# Substitutions at the interface of an antibody Fv and a CBS domain protein

The target is a CBS domain-containing protein from Eubacteriales.

Target sequence: MRVMDIMSTDVSWVDPAAKVTDIAKMMRDKNIGAVPVVQVGKVLGIITDRDIVLRVIASNKDVNQVTAEQCMTADPICIDGTQDIDTVAETMAEYQVKRLPVLNKGQIIGVIALGDLAIEDIHINEAGEALNGISRGISH

Starting Fv, numbered sequentially along each chain: VH: EVQLLESGGGLVQPGGSLRLSCAASGFTFSLYIMTWVRQAPGKGLEWVSSISSSGSSTYYADSVKGRFTISRDNSKNTLYLQMNSLRAEDTAVYYCAKYSNYSVGAPTIDLWGRGTLVTVSS VL: DIQMTQSPSSLSASVGDRVTITCRASQSINIFLNWYQQKPGKAPKLLIYAAKKLQSGVPSRFSGSGSGTDFTLTISSLQPEDFATYYCQQGSSYPLTFGQGTKLEIK

Co-folded model of the target and the binder:
């Protein structure tokens, strides 16, 4: 079973010029904490609610002037859609993330989340191991 | 309700200028990439120009580059297309369009305006 | 530039028929293929995005398939309101490009 067989393709994203104040409203309205920053299929980064708190608010930056590309974590860890889903939990634990952008030939085709793994019997244990890894550290 | 309303079309002579406007309502305009797509009478759809959510990046079809300028005013929820040095082949219905941000980051148009007709004729 | 070629350019069919329209890209566009429906005098309407995802409010008789260079729009049982022109569009790179359209007419 490949990552692309179970990933989500309905993912909210922003362009690199989006203002962090608008992104925060999107996060609130959609109840999401992480948003891919994308330019014509290419993932440039991921911006999280934690990034906004730490890199904008706590850093005393003007919230009205900061863009996604200025606040995001660039060059995020991604997974290839053709990879076996068994590698997802290991990758999430290694890099301490709950979501991974899924690529095919360098372009985003979806996002896989830890919850996507918990649906299958074999993946219930892998989701548990990823959660253990994430719980030992804070992830973005 | 979510909508886009174009205005500013009309009849103009070759070499003339027009400015199209598109009023947006019902969504957070400043979050979305906006675009213009045109359709010559009896012909297919042609992408004209796109502009990033804050307006800092602009993209143009080769057929209009140097003559058309896309812009936006996020405080007024309005998209613009300044069209200069108009030619007969620019005659078309011009659609204001919104990219979806609910897909895998591909430019996907999920909302279209009604269009405004631009006729370039001597 | 990525050229999009639709086939056929026109098609006649009866209510209840199954219809297939194809779209070919001049180079790989991954899954970044959209389908639009346009009725005379109206703006286009999004039907399918990301090659096979059904837009909200679009009837389930519409489906999309394909990846890479070859894509298909299928209407499983034609209804009177489905007679329109259909366009594919690639979103893989600028300039964004559309197919030339497929006009679906009543037989």
């Amino acid at each position: 079973m490949r990552v692309m067989d179970i990933m989500s393709t309905d993912v909210s994203w922003v362009d690199p010029a989006a203002k962090v104040t608008d992104i925060a409203k999107m996060m609130r309205d959609k109840n999401i904490g992480a948003v891919p920053v994308v330019q014509v299929g290419k993932v440039l980064g991921i911006i999280t609610d934690r990034d906004i708190v730490l890199r904008v608010i706590a850093s005393n930056k003007d919230v009205n002037q900061v863009t996604a590309e200025q606040c995001m974590t660039a060059d995020p860890i991604c997974i290839d859609g053709t990879q076996d889903i068994d590698t997802v939990a290991e990758t999430m634990a290694e890099y301490q993330v709950k979501r991974l952008p899924v690529l095919n030939k360098g372009q985003i085709i979806g996002v896989i989340a830890l919850g996507d793994l918990a649906i299958e019997d074999i993946h219930i244990n892998e989701a548990g191991e990823a959660l253990n890894g994430i719980s030992r550290g804070i992830s973005h | 309700e979510v909508q886009l309303l174009e205005s500013g079309g009309g009849l103009v002579q070759p070499g003339g200028s027009l400015r199209l406007s598109c009023a947006a309502s019902g969504f957070t305009f400043s979050l979305y990439i906006m675009t213009w797509v045109r359709q010559a009478p009896g012909k297919g759809l042609e992408w004209v120009s796109s502009i990033s959510s804050s307006g800092s990046s602009t993209y143009y079809a080769d057929s209009v580059k140097g003559r058309f300028t896309i812009s936006r005013d996020n405080s007024k929820n309005t998209l613009y297309l300044q069209m200069n040095s108009l030619r007969a082949e620019d005659t078309a219905v011009y659609y204001c369009a919104k990219y979806s941000n609910y897909s895998v980051g591909a430019p996907t148009i999920d909302l279209w305006g009604r269009g405004t007709l631009v006729t370039v004729s001597s | 530039d990525i050229q999009m070629t639709q086939s056929p350019s026109s098609l006649s069919a009866s209510v209840g028929d199954r219809v297939t329209i194809t779209c070919r890209a001049s180079q790989s566009i991954n899954i970044f293929l959209n389908w639009y429906q346009q009725k005379p005098g109206k703006a286009p309407k999004l039907l399918i995005y990301a090659a096979k995802k059904l837009q909200s409010g679009v009837p389930s008789r519409f489906s999309g398939s394909g990846s890479g260079t070859d894509f298909t729009l299928t209407i499983s049982s034609l209804q009177p309101e489905d007679f329109a022109t259909y366009y594919c569009q690639q979103g893989s790179s600028y300039p964004l490009t559309f197919g030339q359209g497929t006009k679906l007419e009543i037989k």

All structures and binding changes here are computed predictions, not measurements.

## Heavy-chain residues at the fringe

Trial 1 makes heavy-chain S100T in CDR-H3, where the serine only grazes target W13. Introduced into this binder, S100T is a neutral change for predicted binding. Threonine grazes W13 just as lightly, so its extra methyl group probably finds little to bury. The starting design remains the parent.

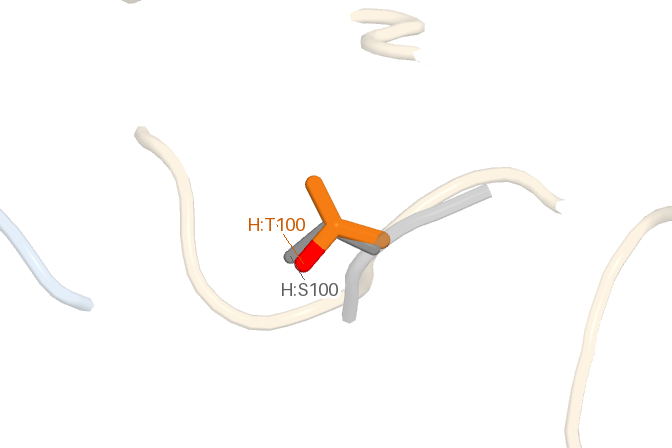
Heavy-chain S100T, with the old side chain gray and the new one orange; target residues, blue in close-ups, are too distant to appear here. Each close-up shows one of several predicted models, with close polar atoms joined by dashes; the text follows the consensus of the predictions, so the two can differ.

Trial 2 makes heavy-chain Y32N in CDR-H1, where the tyrosine has no consistent contact with the target. Against the parent, the Y32N variant wins on predicted affinity and becomes the new parent. Asparagine makes no consistent contact either, and the backbone of heavy-chain S103 loses a hydrogen bond to target W13. The contacts do not explain the gain.

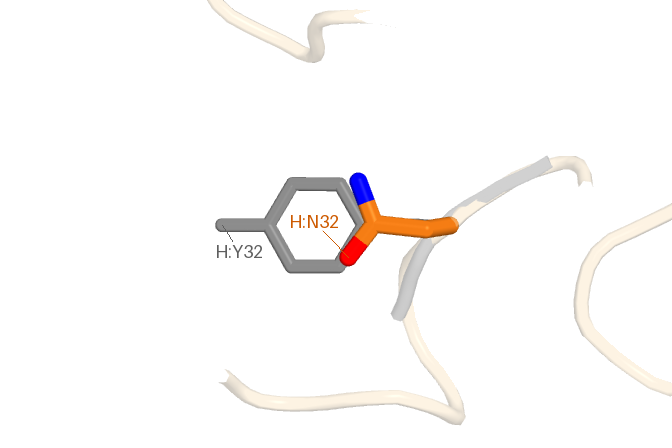
Heavy-chain Y32N, with no target residue near enough to draw.

## Around target D15 and D22

Trial 3 pairs heavy-chain S30K and S53T. S30 hydrogen-bonds to target D22, while S53 bonds to target D15 through both backbone and side chain, and to the backbone of target A18. The sequence containing both substitutions is predicted to bind far more loosely. Its placement on the target is too uncertain to assign new contacts. Larger side chains may disrupt the serines' short-range bonds, but neither substitution can be blamed alone.

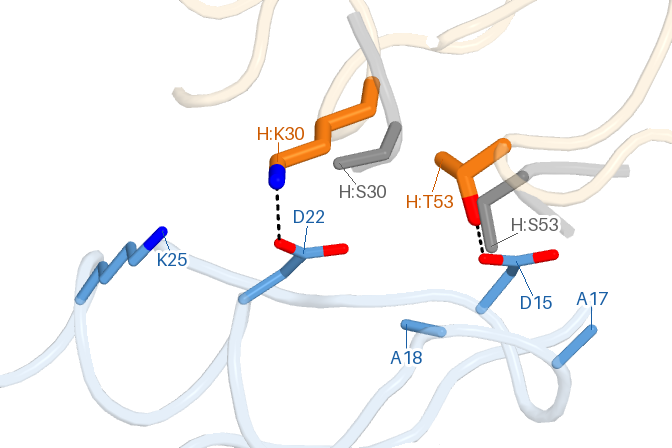
Heavy-chain S53T and S30K with target D15, A17, A18, D22 and K25.

Trial 4 changes the binder by heavy-chain S52R, at a CDR-H2 serine that lightly brushes target D15 and A17. What follows for predicted binding is severe impairment. Arginine lies against D15 and forms a salt bridge with it, but heavy-chain S53 loses its backbone bond to D15, and heavy-chain S54 loses its bond to the A17 backbone. The bulky side chain likely displaces its neighbours, costing more than the charge pair returns.

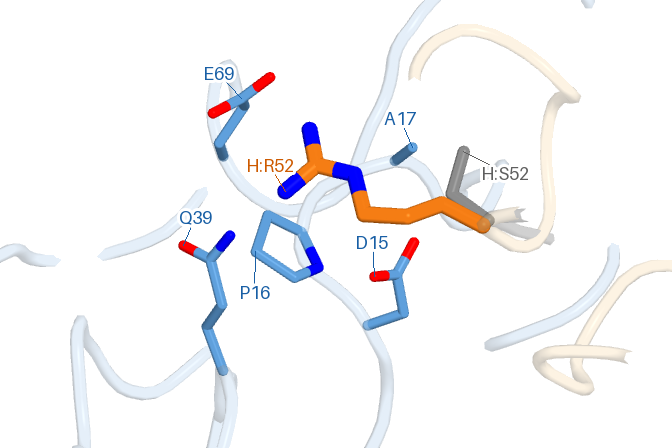
Heavy-chain S52R with target D15, P16, A17, Q39 and E69.

Trial 5 combines heavy-chain I33M and light-chain K53H. In the parent, I33 rests against target W13 and D15, and K53 hydrogen-bonds to target T9. Together, the substitutions are a setback for modelled binding. Methionine keeps D15 but loses W13. Histidine keeps the T9 bond, and both it and heavy-chain V104 now pack against T9. Losing hydrophobic contact with the tryptophan is a plausible cause, though the histidine may contribute.

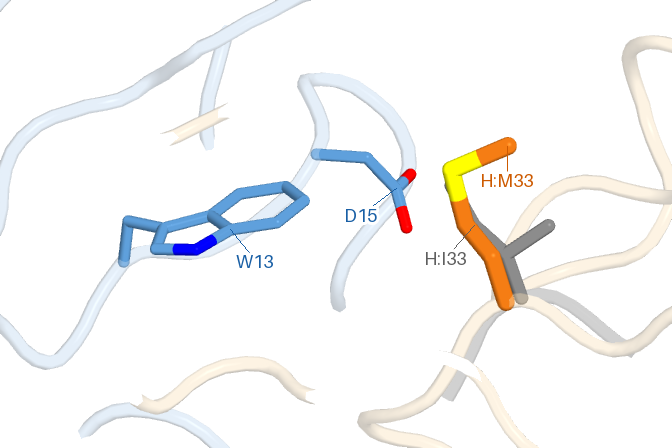
Heavy-chain I33M with target W13 and D15.

## CDR-L1 beside target I109

Trial 6 makes light-chain I31T, replacing an isoleucine that leans on target I109. Against the parent, this variant ties on computed affinity and is not kept. Threonine hardly reaches I109, and heavy-chain S103 loses its backbone bond with target V11. Light-chain F32 gains contact with I109, however, which may compensate.

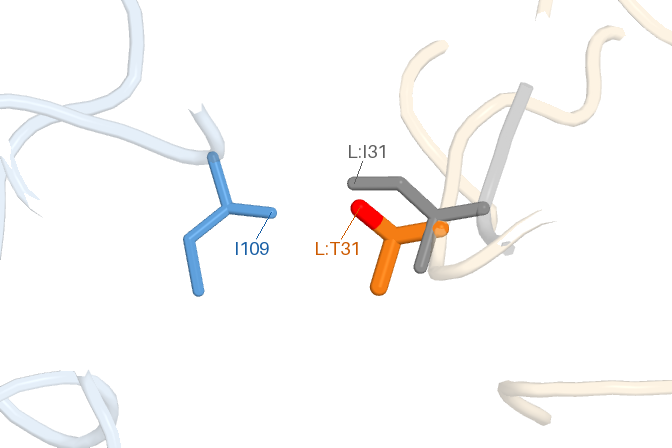
Light-chain I31T with target I109.

## CDR-H3 along target D10 to W13

Trial 7 makes heavy-chain Y102F, where the tyrosine lies against target D10 and V11. The sequence containing Y102F is expected to bind about as tightly as the parent, which stays in place. Phenylalanine retains only the D10 contact, suggesting that the hydroxyl group and the V11 packing add little.

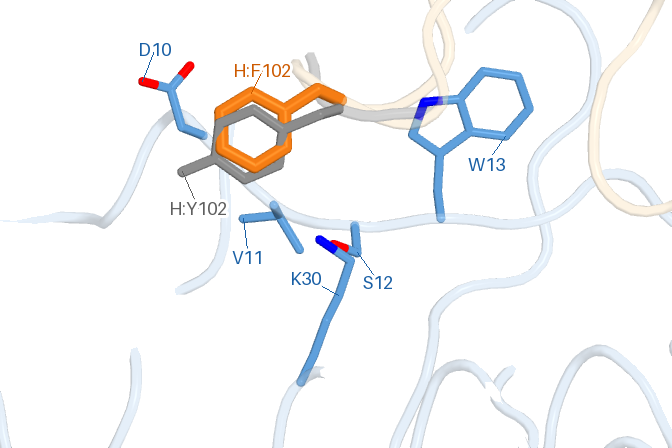
Heavy-chain Y102F with target D10, V11, S12, W13 and K30.

Trial 8 changes the binder by heavy-chain Y102T and G105Y. Y102 contacts target D10 and V11, and G105 shares a backbone hydrogen bond with target G41. What follows is impairment of predicted binding. Y105 keeps the G41 bond and packs against target V11, W13, V38, I108, I109 and G110. T102 takes over the V11 backbone bond from heavy-chain S103. Heavy-chain V104 gains a backbone bond to W13 but leaves I109, and light-chain S92 gains one to target Q107. The added contacts may come at the price of a strained loop, although the two substitutions are not separated.

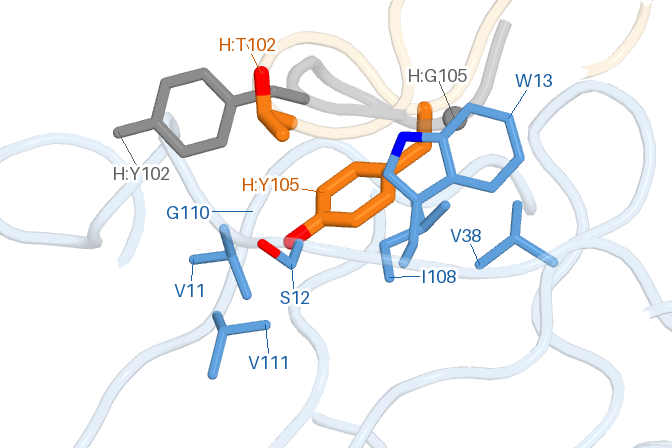
Heavy-chain G105Y and Y102T with target V11, S12, W13, V38, I108, G110 and V111.

For trial 9, consider heavy-chain Y102R, again replacing the ring that rests on target D10 and V11. Relative to the parent, predicted affinity is lowered. Arginine forms a salt bridge with D10 and a backbone bond with V11, but brings its positive charge close to target K30. Hydrogen bonds from heavy-chain Y59 to target Q39 and from light-chain Y49 to D10 disappear. Repulsion and these losses probably outweigh the salt bridge.

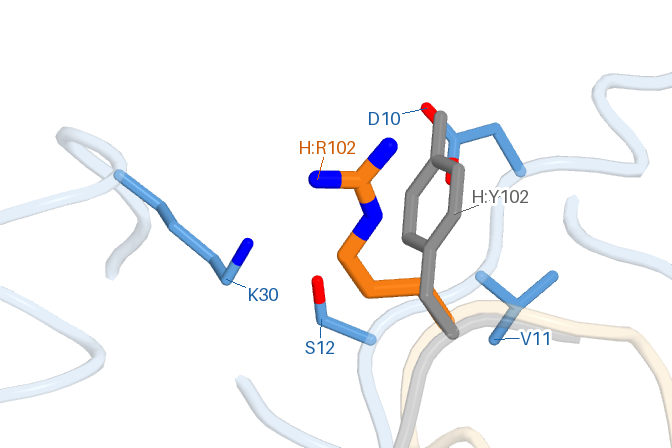
Heavy-chain Y102R with target D10, V11, S12 and K30.

## Hydrophobic contacts at target M26 and V40

Trial 10 pairs heavy-chain L31A with light-chain S93N. L31 packs against target D22 and M26, while S93 only skims target V40. Introduced into this binder, the pair is a setback for predicted binding. Alanine still meets D22 but falls short of M26. Asparagine remains marginal at V40, and light-chain S92 gains a hydrogen bond to target Q107. The lost leucine-methionine packing seems the likelier cause, though it is not tested alone.

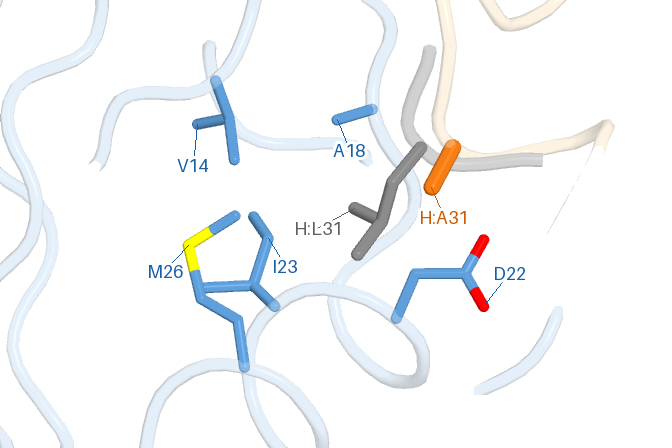
Heavy-chain L31A with target V14, A18, D22, I23 and M26.

Trial 11 makes heavy-chain P107F, where the proline sits against target V40. Against the parent, the P107F variant loses on modelled affinity. Phenylalanine also contacts V40, but light-chain Y94 no longer does, and heavy-chain G105 and Y59 lose their bonds to target G41 and Q39, respectively. Heavy-chain S103 gains a backbone bond to target W13, and heavy-chain V104 bonds and packs with target T9. The compact, rigid proline probably holds the loop in a better-fitting shape.

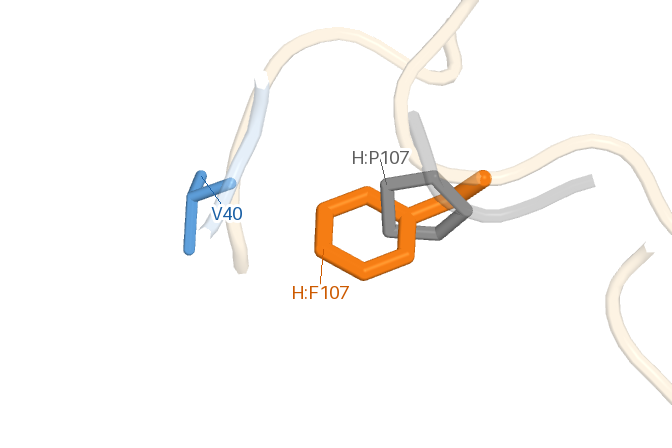
Heavy-chain P107F with target V40.

## The CDR-H3 tip and light-chain loops

Trial 12 adds heavy-chain Y102V and S103G to the parent, which still carries only heavy-chain Y32N. Y102 touches target D10 and V11, and S103 pairs backbone to backbone with V11. The sequence containing both substitutions is predicted to bind more tightly and becomes the parent. Valine keeps the D10 contact, and glycine keeps the V11 bond. No new contact explains the gain. Smaller residues may let the loop settle more easily, but the credit belongs to the pair.

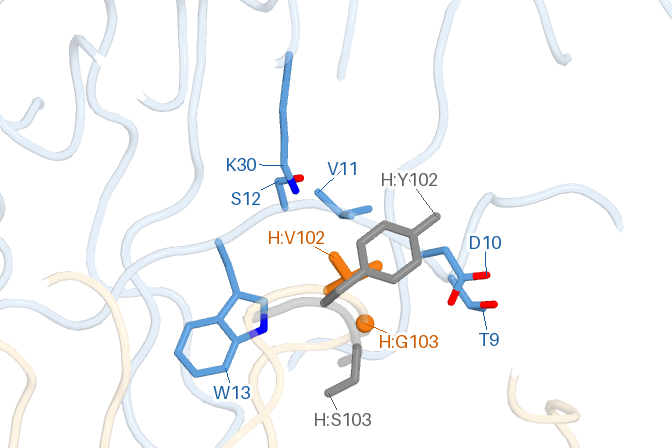
Heavy-chain Y102V and S103G with target T9, D10, V11, S12, W13 and K30.

Trial 13 changes the binder by light-chain G91D and S93R, at CDR-L3 positions that both just brush target V40. The predicted result is a large impairment of binding. The new residues still scarcely reach V40. Heavy-chain N101 trades a backbone bond to target W13 for packing, heavy-chain G105 loses its bond with target G41, and light-chain K53 loses its salt bridge with target D10. One or both of these larger, charged residues may shift the whole Fv.

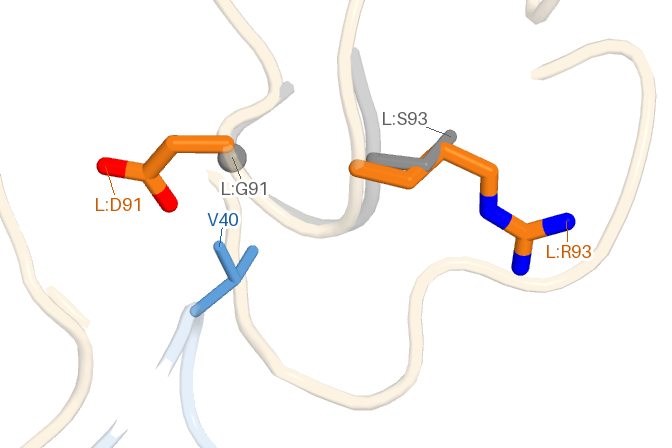
Light-chain S93R and G91D with target V40, the old binder overlaid on the new pose.

For trial 14, consider heavy-chain G103N with light-chain I31V. G103 makes the backbone bond with target V11, and I31 packs against target I109. Relative to the parent, computed affinity is lowered. Asparagine preserves the V11 bond, but valine has no lasting target contact. Heavy-chain N101 packs against target W13 while losing a hydrogen bond to its backbone. Since threonine is tolerated at light-chain position 31 in an earlier parent, losing the glycine may matter more, but this remains unresolved.

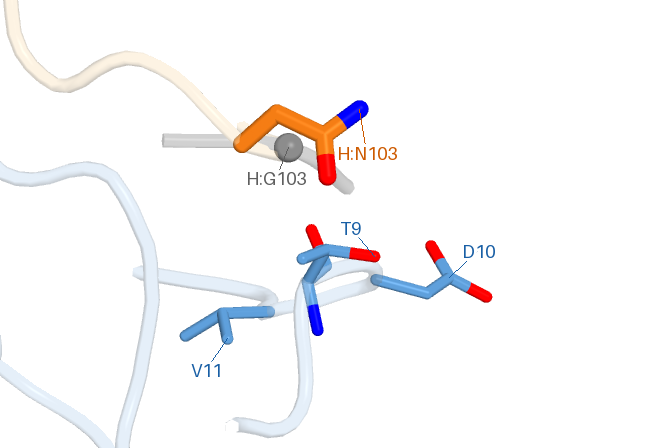
Heavy-chain G103N with target T9, D10 and V11.

## The whole interface

The best design comes from trial 12 and carries heavy-chain Y32N, Y102V and S103G. Its predicted binding is far better than that of the starting Fv, and its interface is modelled with confidence.

Final sequence: VH: EVQLLESGGGLVQPGGSLRLSCAASGFTFSLNIMTWVRQAPGKGLEWVSSISSSGSSTYYADSVKGRFTISRDNSKNTLYLQMNSLRAEDTAVYYCAKYSNVGVGAPTIDLWGRGTLVTVSS VL: DIQMTQSPSSLSASVGDRVTITCRASQSINIFLNWYQQKPGKAPKLLIYAAKKLQSGVPSRFSGSGSGTDFTLTISSLQPEDFATYYCQQGSSYPLTFGQGTKLEIK

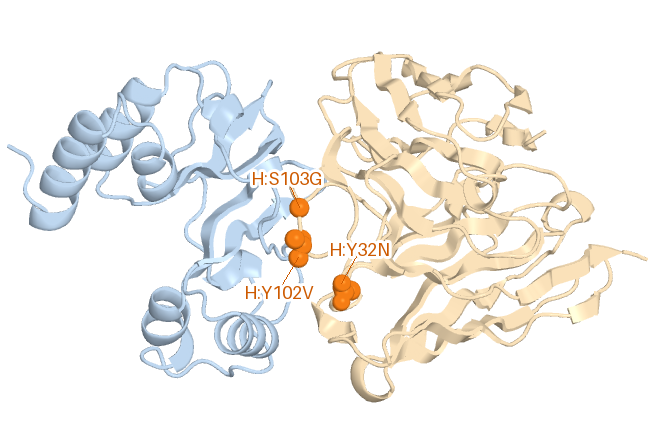
The final complex, with the target pale blue, the binder pale orange and side chains that differ from the start as orange spheres.

The predictions favor a CDR-H3 that binds through its backbone, with heavy-chain N101, G103 and G105 pairing with target W13, V11 and G41. Valine at heavy-chain 102 together with glycine at 103 suits this loop, and no aromatic ring is needed at 102. They also favor small hydrogen-bonding residues at heavy-chain 30, 53 and 54, facing target D22, D15 and A17, and asparagine over tyrosine at heavy-chain 32.

Hydrophobic side chains are best kept at heavy-chain L31, I33, V104 and P107, against target M26, W13, I109 and V40, although the evidence for L31 and I33 comes from paired substitutions and V104 is never varied. Light-chain Y49 and K53 supply polar partners for target D10, while light-chain N30, F32 and Y94 meet target N104, Q107 and V40.

The predictions disfavor arginine at heavy-chain 52 or 102, phenylalanine at heavy-chain 107, and the charged pair at light-chain 91 and 93. On this surface, a new salt bridge or broader packing tends not to pay when it displaces existing hydrogen bonds.